# Fitting an antibody to a polar site on ribonuclease P protein

A protein surface rich in charged and polar groups poses a chemical problem: water already satisfies those groups, so a binder must replace the interactions it displaces while also matching the surface's shape. The target here is the ribonuclease P protein component from the bacterial candidate phyla, and the site spans a helix, a short stretch of strand and neighbouring loops. The binder is an antibody Fv with a heavy and a light chain.

Target sequence: MLAKENRLKKKNDFARVMASGGMAGGPWLVLRFVKNQLEVSRAGFVCSKKTAKRAVDRNRIKRQLRESMRRVWLEMATGYDLVLIVRTPLMGQPFDEIQAALEKLLKKARLLKNNN

Starting design: VH: EVQLQESGPSLVKPSQTLSLTCSVTGDSLTSAGWSWIRKFPGNKLEYMGYITRRRPPEYHPSLKSRISITRDTSKNQYYLQLNSVTTEDTATYYCARMGDGYWGQGTSVTVSS VL: DIVLTQSPATLSVTPGDSVSLSCRASQSIGLELHWYQQKSHESPRLLIKYASESMSGIPSRFSGSGSGTDFTLSINSVETEDFGMYFCQQILSDPYTFGGGTKLEIK

Structure prediction before any mutation:
Amino acid sequence: MLAKENRLKKKNDFARVMASGGMAGGPWLVLRFVKNQLEVSRAGFVCSKKTAKRAVDRNRIKRQLRESMRRVWLEMATGYDLVLIVRTPLMGQPFDEIQAALEKLLKKARLLKNNN
Amino acid sequence: EVQLQESGPSLVKPSQTLSLTCSVTGDSLTSAGWSWIRKFPGNKLEYMGYITRRRPPEYHPSLKSRISITRDTSKNQYYLQLNSVTTEDTATYYCARMGDGYWGQGTSVTVSS
Amino acid sequence: DIVLTQSPATLSVTPGDSVSLSCRASQSIGLELHWYQQKSHESPRLLIKYASESMSGIPSRFSGSGSGTDFTLSINSVETEDFGMYFCQQILSDPYTFGGGTKLEIK
Repeated sequence: MLAKENRLKKKNDFARVMASGGMAGGPWLVLRFVKNQLEVSRAGFVCSKKTAKRAVDRNRIKRQLRESMRRVWLEMATGYDLVLIVRTPLMGQPFDEIQAALEKLLKKARLLKNNN
Repeated sequence: EVQLQESGPSLVKPSQTLSLTCSVTGDSLTSAGWSWIRKFPGNKLEYMGYITRRRPPEYHPSLKSRISITRDTSKNQYYLQLNSVTTEDTATYYCARMGDGYWGQGTSVTVSS
Repeated sequence: DIVLTQSPATLSVTPGDSVSLSCRASQSIGLELHWYQQKSHESPRLLIKYASESMSGIPSRFSGSGSGTDFTLSINSVETEDFGMYFCQQILSDPYTFGGGTKLEIK
């Protein structure tokens, strides 16, 4: 699980990232990201009822994304607030594919320390 | 409560290097980003650059060739060095903690022959 | 560089008046705008972060609004301690530029 200080939680912080942030899109996920003036990065996860009707399914994909982000966290640029938005094709995919999709998106957004 | 204090010379000759120190108490340099801002005569503010723990310093493009921001975490101080100054560098210089608006009192620097 | 244009440059008012100070960005900055107050012989004080979020201890008569390119700092019923300079700053991208300021002065 992602550490407490690395979780984006406040409604206003989500709204800020959505209003101000850059965007990188893929078939399974959309990433929004903006500098936060902190020493740490923070990540939040969105899965709407339109994407998955059942709360158990929404909670499951959010847990999988949090674990995927935790595994890449040391390779992440610092000082960004990120929002990851789940798209319908991501639902039900194997964890390894979810993690690969996340890493590809972070590279596309140039949010990895060694972004070669 | 965090406090920042600028120190350094109040008068510098053209073509010389301006060197300023920001001393920080009540917080660690490694917990935040730290910036230098200057205020020109006529009340214009310029964000000069900043330093963080994990990234190289970022500088205003117009200053990039002659500015350096460094730190000494053991003294809890960070520094501004501005090379090849001209009279246009006359300003009040502030240090500040990023993100929450804690600024030092400022130090007035005049560049004059 | 993102340019911030503040208007008016000077605003002369009587205590008790309500005023609006404008900051316009040369390109969209979302909500990435701070408002500062600087009184004579003092350091700048952060009033509003991220366009509308008031800092702790700021009187409720101060409020911020706007997004994108157009931002407003409102002061409802100006008090004598409010006179001084007001600056906006964008924090979307380096360099984190400031506006030219609005001087709020007694009429």

All structures and binding outcomes below are computed, and none has been measured. Numbering runs sequentially along each chain, without an antibody numbering scheme. Binder residues are marked heavy or light, and all others belong to the target.

In the starting model, the light chain meets the helix at Arg16, Ala19 and Ser20 and also reaches Lys35 and Gln37. The heavy chain meets the loops at Glu39 and Thr78. Each candidate is made from the best design so far, called the parent, and compared with it.

## CDR-H1 and CDR-L1

Which is predicted to bind more tightly, the parent or the candidate with heavy A32H/light G30N?

Result: The parent, by a wide margin. Heavy Ala32 only grazes Glu39, and light Gly30 sits lightly against Ala19 and Ser20. With both enlarged, the antibody has no reliable placement on the target. Crowding is plausible, but this pair cannot show which mutation is responsible.

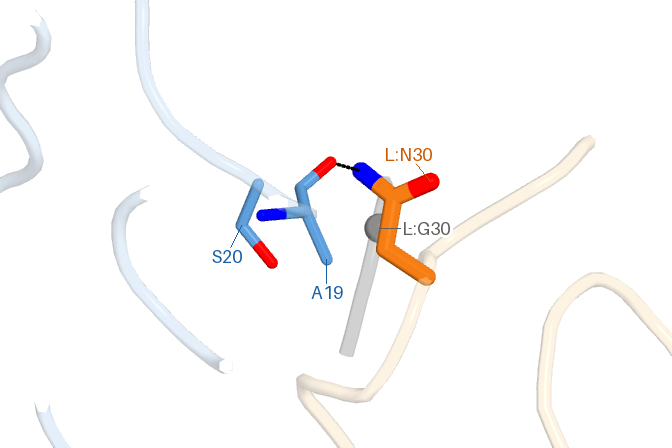
Light G30N beside target Ala19 and Ser20, with the old residue in gray, the new side chain in orange and target residues in blue. These views use one predicted model apiece and draw its polar contacts as dashes; the text counts only contacts that most of the models share.

Would the antibody be expected to bind better or worse after light L31G?

Result: Much worse. Light Leu31, in CDR-L1, rests against Ala19 while its backbone hydrogen-bonds to Ser20. The glycine candidate yields no dependable model of the complex. Glycine probably gives up useful nonpolar contact with the helix and may loosen the loop too.

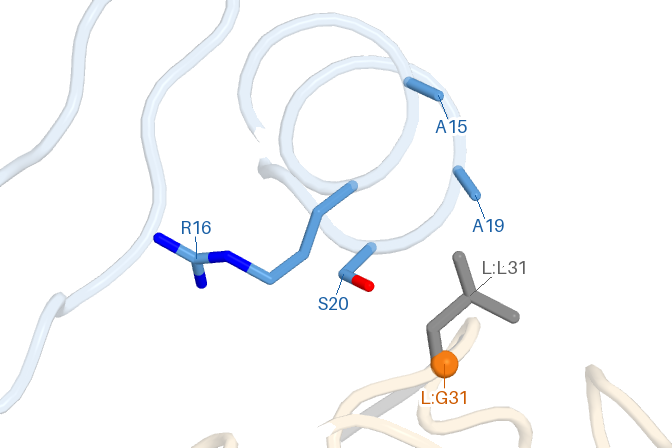
Light L31G laid onto the parent's pose, with target Ala15, Arg16, Ala19 and Ser20.

What verdict describes the predicted effect on binding of light G30N alone?

Result: Decline, and a large one. Replacing the glycine beside Ala19 and Ser20 is enough to leave the binding arrangement uncertain. Asparagine may need more room than the helix allows, or disfavor a backbone shape that glycine permits. The separate effect of heavy A32H remains unknown.

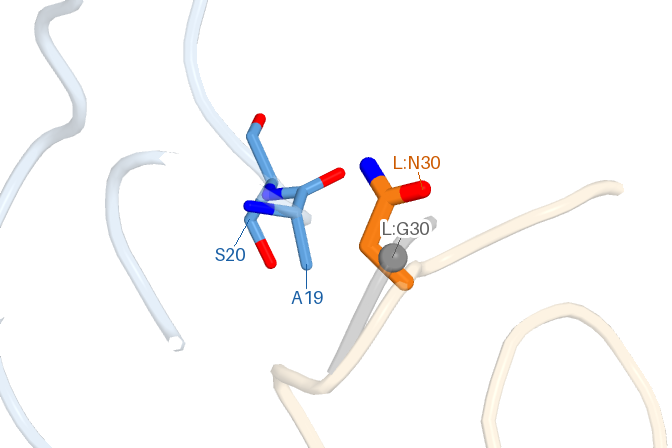
Light G30N next to target Ala19 and Ser20.

## CDR-H2, CDR-L2 and CDR-H3

In your opinion, does heavy T52K push the predicted affinity up or down?

Result: Up. Heavy Thr52, in CDR-H2, hardly reaches Glu39, whereas lysine lies against it and hydrogen-bonds to the backbone of Leu38. A long, flexible side chain with a donor at its tip appears to suit this loop. The gain comes even though light Tyr96 loses its hydrogen bond to Gln37 and light Glu53 approaches the similarly charged Asp13. This candidate becomes the parent.

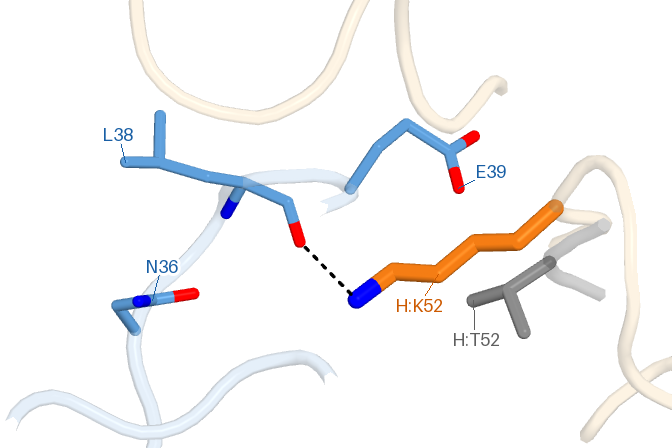
Heavy T52K with target Asn36, Leu38 and Glu39.

Compare the light Y50S candidate with this parent: which should bind more tightly?

Result: The parent is strongly favored in the prediction. Light Tyr50, in CDR-L2, lies against Arg16, and with serine there no convincing complex emerges. An aromatic ring offers arginine a broad surface, which a small hydroxyl side chain presumably cannot replace.

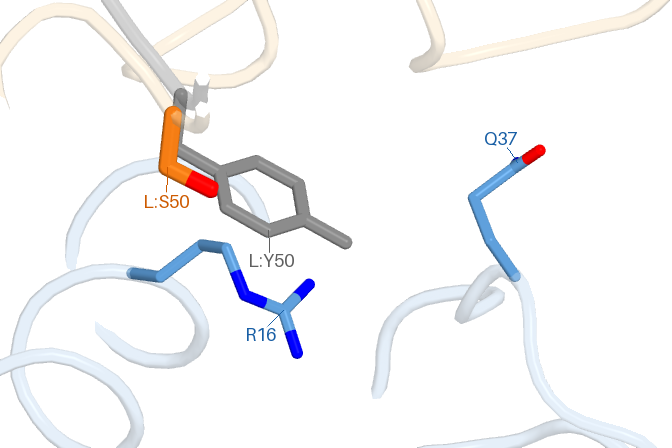
Light Y50S with target Arg16 and Gln37.

Would modelled binding be better or worse after heavy K52W?

Result: Far worse. Heavy Lys52 touches Glu39 and bonds to the Leu38 backbone, while the tryptophan candidate cannot be placed with confidence. Its wide, rigid ring may not fit where a slender chain can bend alongside the loop.

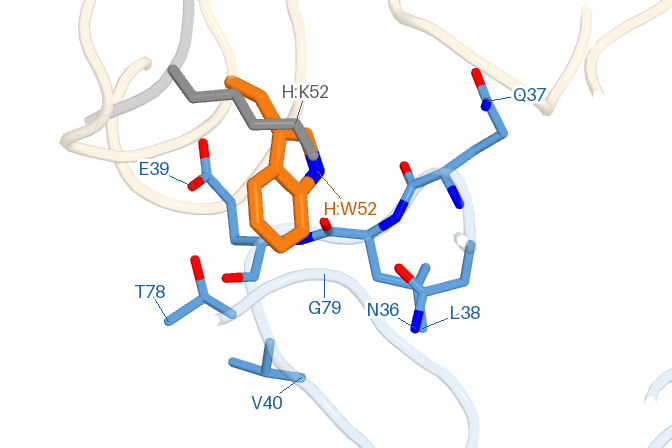
Heavy K52W laid onto the parent's pose, with target Asn36 through Val40, Thr78 and Gly79.

What is the computed consequence of heavy G99L for binding?

Result: Decline, and a steep one. Heavy Gly99, in CDR-H3, just brushes Gln37, and leucine leaves the complex without a trustworthy arrangement. As with light Gly30, a glycine that makes little contact may matter for its small size or backbone freedom.

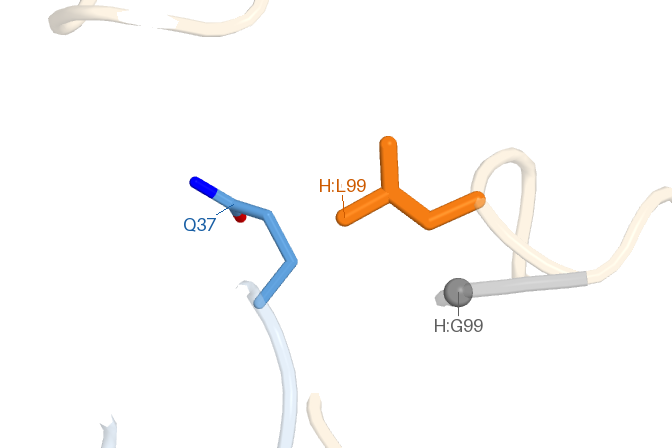
Heavy G99L beside target Gln37.

Which way do you think heavy R53K moves the predicted affinity?

Result: Up. This CDR-H2 residue hydrogen-bonds to Glu39 through its backbone both before and after the mutation, and it keeps its positive charge. The contacts do not explain the gain. Heavy Lys53 is carried forward alongside heavy Lys52.

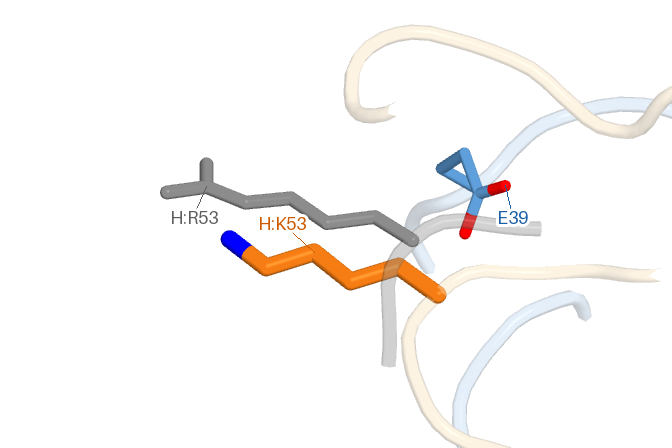
Heavy R53K beside target Glu39.

Between the heavy K52I candidate and the updated parent, which is the tighter binder in the prediction?

Result: The parent. Isoleucine still rests against Glu39, but its side chain cannot hydrogen-bond to the Leu38 backbone. Heavy Arg55 takes up that bond while coming close to the positive Lys35, and heavy Met98 gains contact with Gln37. Meanwhile, heavy Lys53 loses its backbone bond to Glu39. That loss and the charge repulsion may outweigh the new contacts.

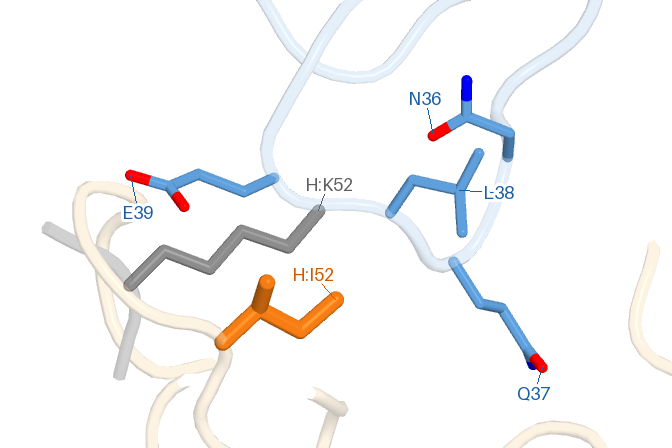
Heavy K52I with target Asn36, Gln37, Leu38 and Glu39.

## Along the helix and around Glu39

Should we expect better or worse binding after light L31S?

Result: Worse, according to the prediction. In this parent, light Leu31 lies against Arg16 and Ala19 and keeps its backbone bond to Ser20. With serine, the antibody adopts a different pose in which this residue merely skims Arg63. Taken with the glycine result, this suggests that leucine's nonpolar bulk helps seat the light chain on the helix.

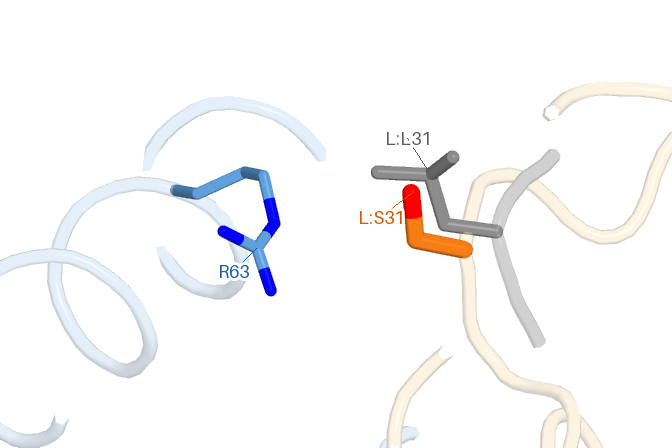
Light L31S near target Arg63, with the parent laid onto the new pose.

How would you sum up the modelled effect of heavy A32S on binding?

Result: Decline. Alanine and serine both make only glancing contact with Glu39, so the contacts offer no clear reason. The added hydroxyl may be poorly accommodated within CDR-H1.

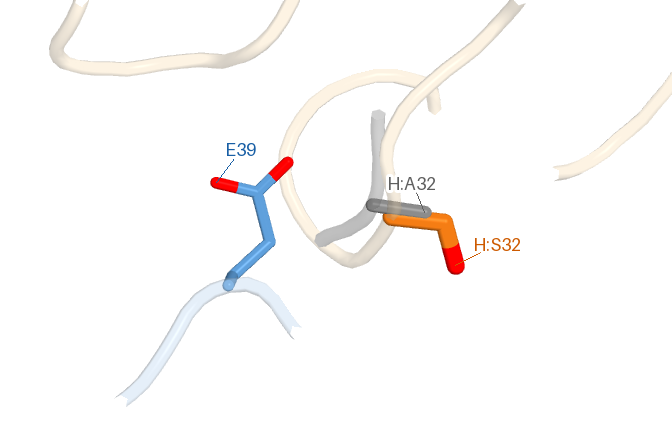
Heavy A32S beside target Glu39.

Would you say light G30A sends the computed affinity up or down?

Result: Sharply down. The parent's glycine lies at the edge of contact with Ala19 and Ser20, yet adding just a methyl group leaves no reliable pose. Since asparagine fares similarly, the position seems to need glycine itself, whether for clearance or for loop shape.

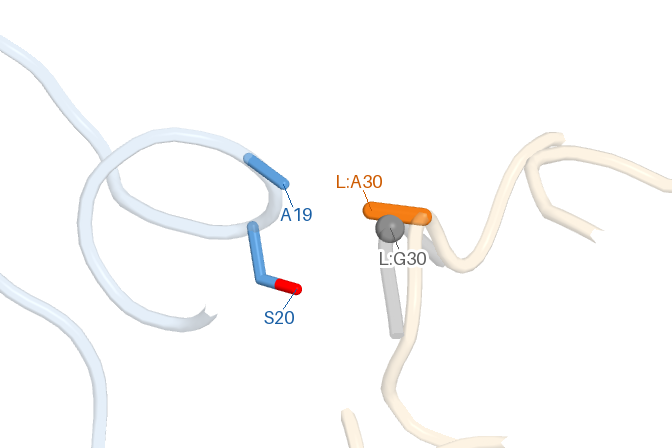
Light G30A with target Ala19 and Ser20.

Set heavy K52T/light E32Q against the parent: which is predicted to hold the target more tightly?

Result: The candidate. Light Glu32, in CDR-L1, forms a salt bridge with Arg16 and a hydrogen bond to Ser20. Glutamine exchanges these for hydrogen bonds to Arg16 and the Lys35 backbone, while staying nestled against Arg16, Ser20 and Val34. An amide can both donate and accept hydrogen bonds, which may suit this meeting of helix and strand.

The restored heavy Thr52 touches Glu39 but gives up lysine's bond to the Leu38 backbone. Heavy Arg55 now supplies that bond, and also gains a hydrogen bond and close packing with Thr78. Neither mutation is tested alone on this parent, so the credit belongs to the pair, and both are carried forward.

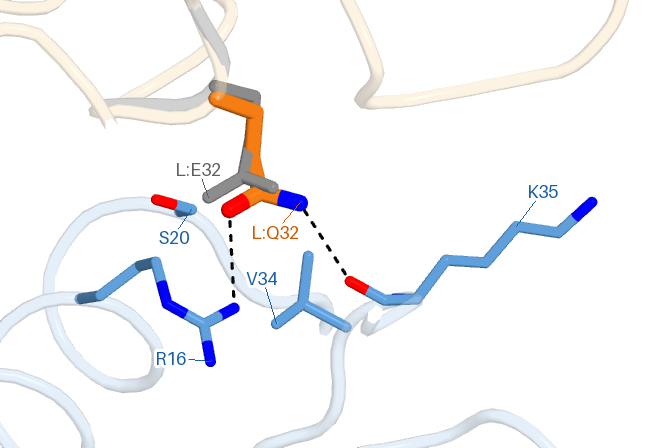
Light E32Q with target Arg16, Ser20, Val34 and Lys35.

Is binding expected to get better or worse after heavy A32P?

Result: Much worse. The faint contact of heavy Ala32 with Glu39 gives way to equally faint contact with Gln37 and Leu38. Neighbouring heavy Gly33 loses its backbone bond to Glu39, and heavy Arg55 loses its hydrogen bonds to Thr78. Heavy Arg54 now engages Glu39 and heavy Glu58 forms a salt bridge with Lys35, apparently without compensating. Proline's constrained backbone probably reshapes CDR-H1 and shifts the heavy chain's fit.

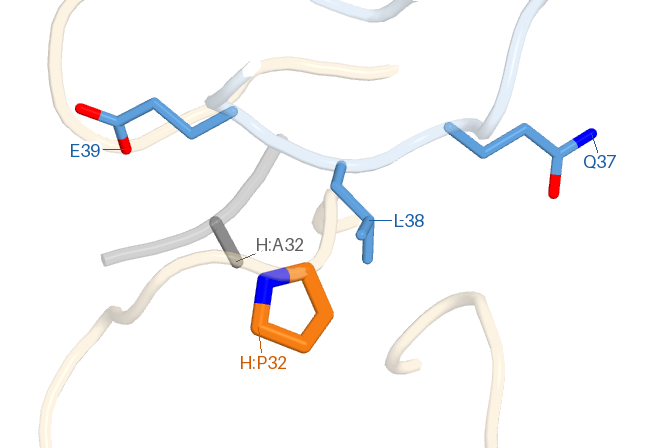
Heavy A32P with target Gln37, Leu38 and Glu39.

## Around Thr78 and Arg16

What verdict fits the predicted change in binding after heavy R55S?

Result: Decline. From CDR-H2, heavy Arg55 hydrogen-bonds to the backbones of Leu38 and Thr78, and also bonds to the Thr78 side chain and packs against that residue. Serine makes no lasting target contact, and heavy Thr52 loses its packing against Glu39. Serine is probably too short to span these loops.

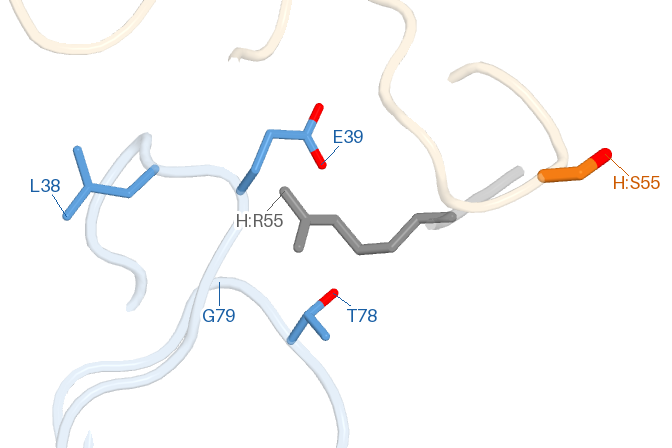
Heavy R55S with target Leu38, Glu39, Thr78 and Gly79.

What is your view on light L31S/Y50L: does the modelled affinity go up or down?

Result: Far down. In the parent, light Leu31 and light Tyr50 both press against Arg16. The leucine also meets Ala19 and Ser20, and the tyrosine hydrogen-bonds to the Asn36 backbone. The candidate has no dependable pose. Light L31S is unfavorable alone in an earlier parent, and losing the aromatic ring and its hydroxyl may add to the cost, but their shares cannot be separated here.

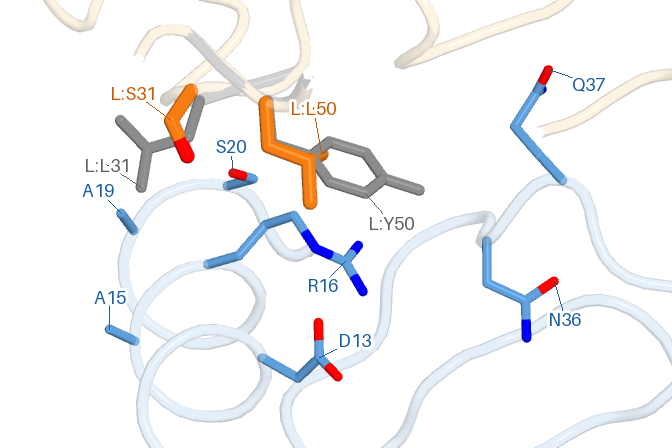
Light L31S/Y50L laid onto the parent's pose, with target residues including Arg16, Ala19, Ser20 and Asn36.

## The whole interface

The best design is the heavy K52T/light E32Q candidate, which also inherits heavy R53K. Because heavy position 52 returns to threonine, it differs from the start only by heavy R53K/light E32Q. It is predicted to bind far better than the starting design, and its interface is modelled with confidence.

Final design: VH: EVQLQESGPSLVKPSQTLSLTCSVTGDSLTSAGWSWIRKFPGNKLEYMGYITKRRPPEYHPSLKSRISITRDTSKNQYYLQLNSVTTEDTATYYCARMGDGYWGQGTSVTVSS VL: DIVLTQSPATLSVTPGDSVSLSCRASQSIGLQLHWYQQKSHESPRLLIKYASESMSGIPSRFSGSGSGTDFTLSINSVETEDFGMYFCQQILSDPYTFGGGTKLEIK

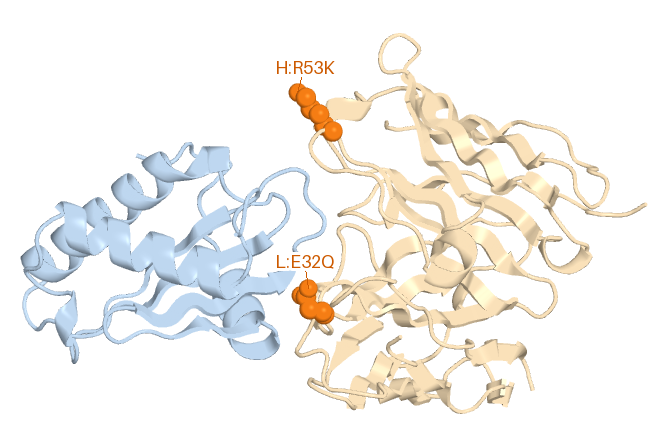
The whole final complex, with the target in pale blue, the binder in pale orange and the side chains changed by heavy R53K/light E32Q as orange spheres.

At the helix, the predictions favor substantial side chains around Arg16: nonpolar leucine at light 31 and aromatic tyrosine at light 50. Glutamine at light 32, favored in combination with heavy Thr52, links Arg16 to the Lys35 backbone. Nearby, light Asp94 pairs with the charge of Lys35, while light Ile91, light Tyr96 and heavy Met98 surround Gln37, though no candidate tests these positions.

At the loops, the predictions favor backbone hydrogen bonds from heavy Gly33 and heavy Lys53 to Glu39, and a long hydrogen-bond donor, arginine, at heavy 55 to reach Leu38 and Thr78. Heavy 52 does best with polar lysine or threonine, depending on the rest of the design.

The predictions argue against isoleucine or tryptophan at heavy 52, against shortening light Leu31, light Tyr50 or heavy Arg55, and against replacing the small residues light Gly30, heavy Ala32 and heavy Gly99. On this target, a position that makes little contact does not necessarily have room for a larger side chain.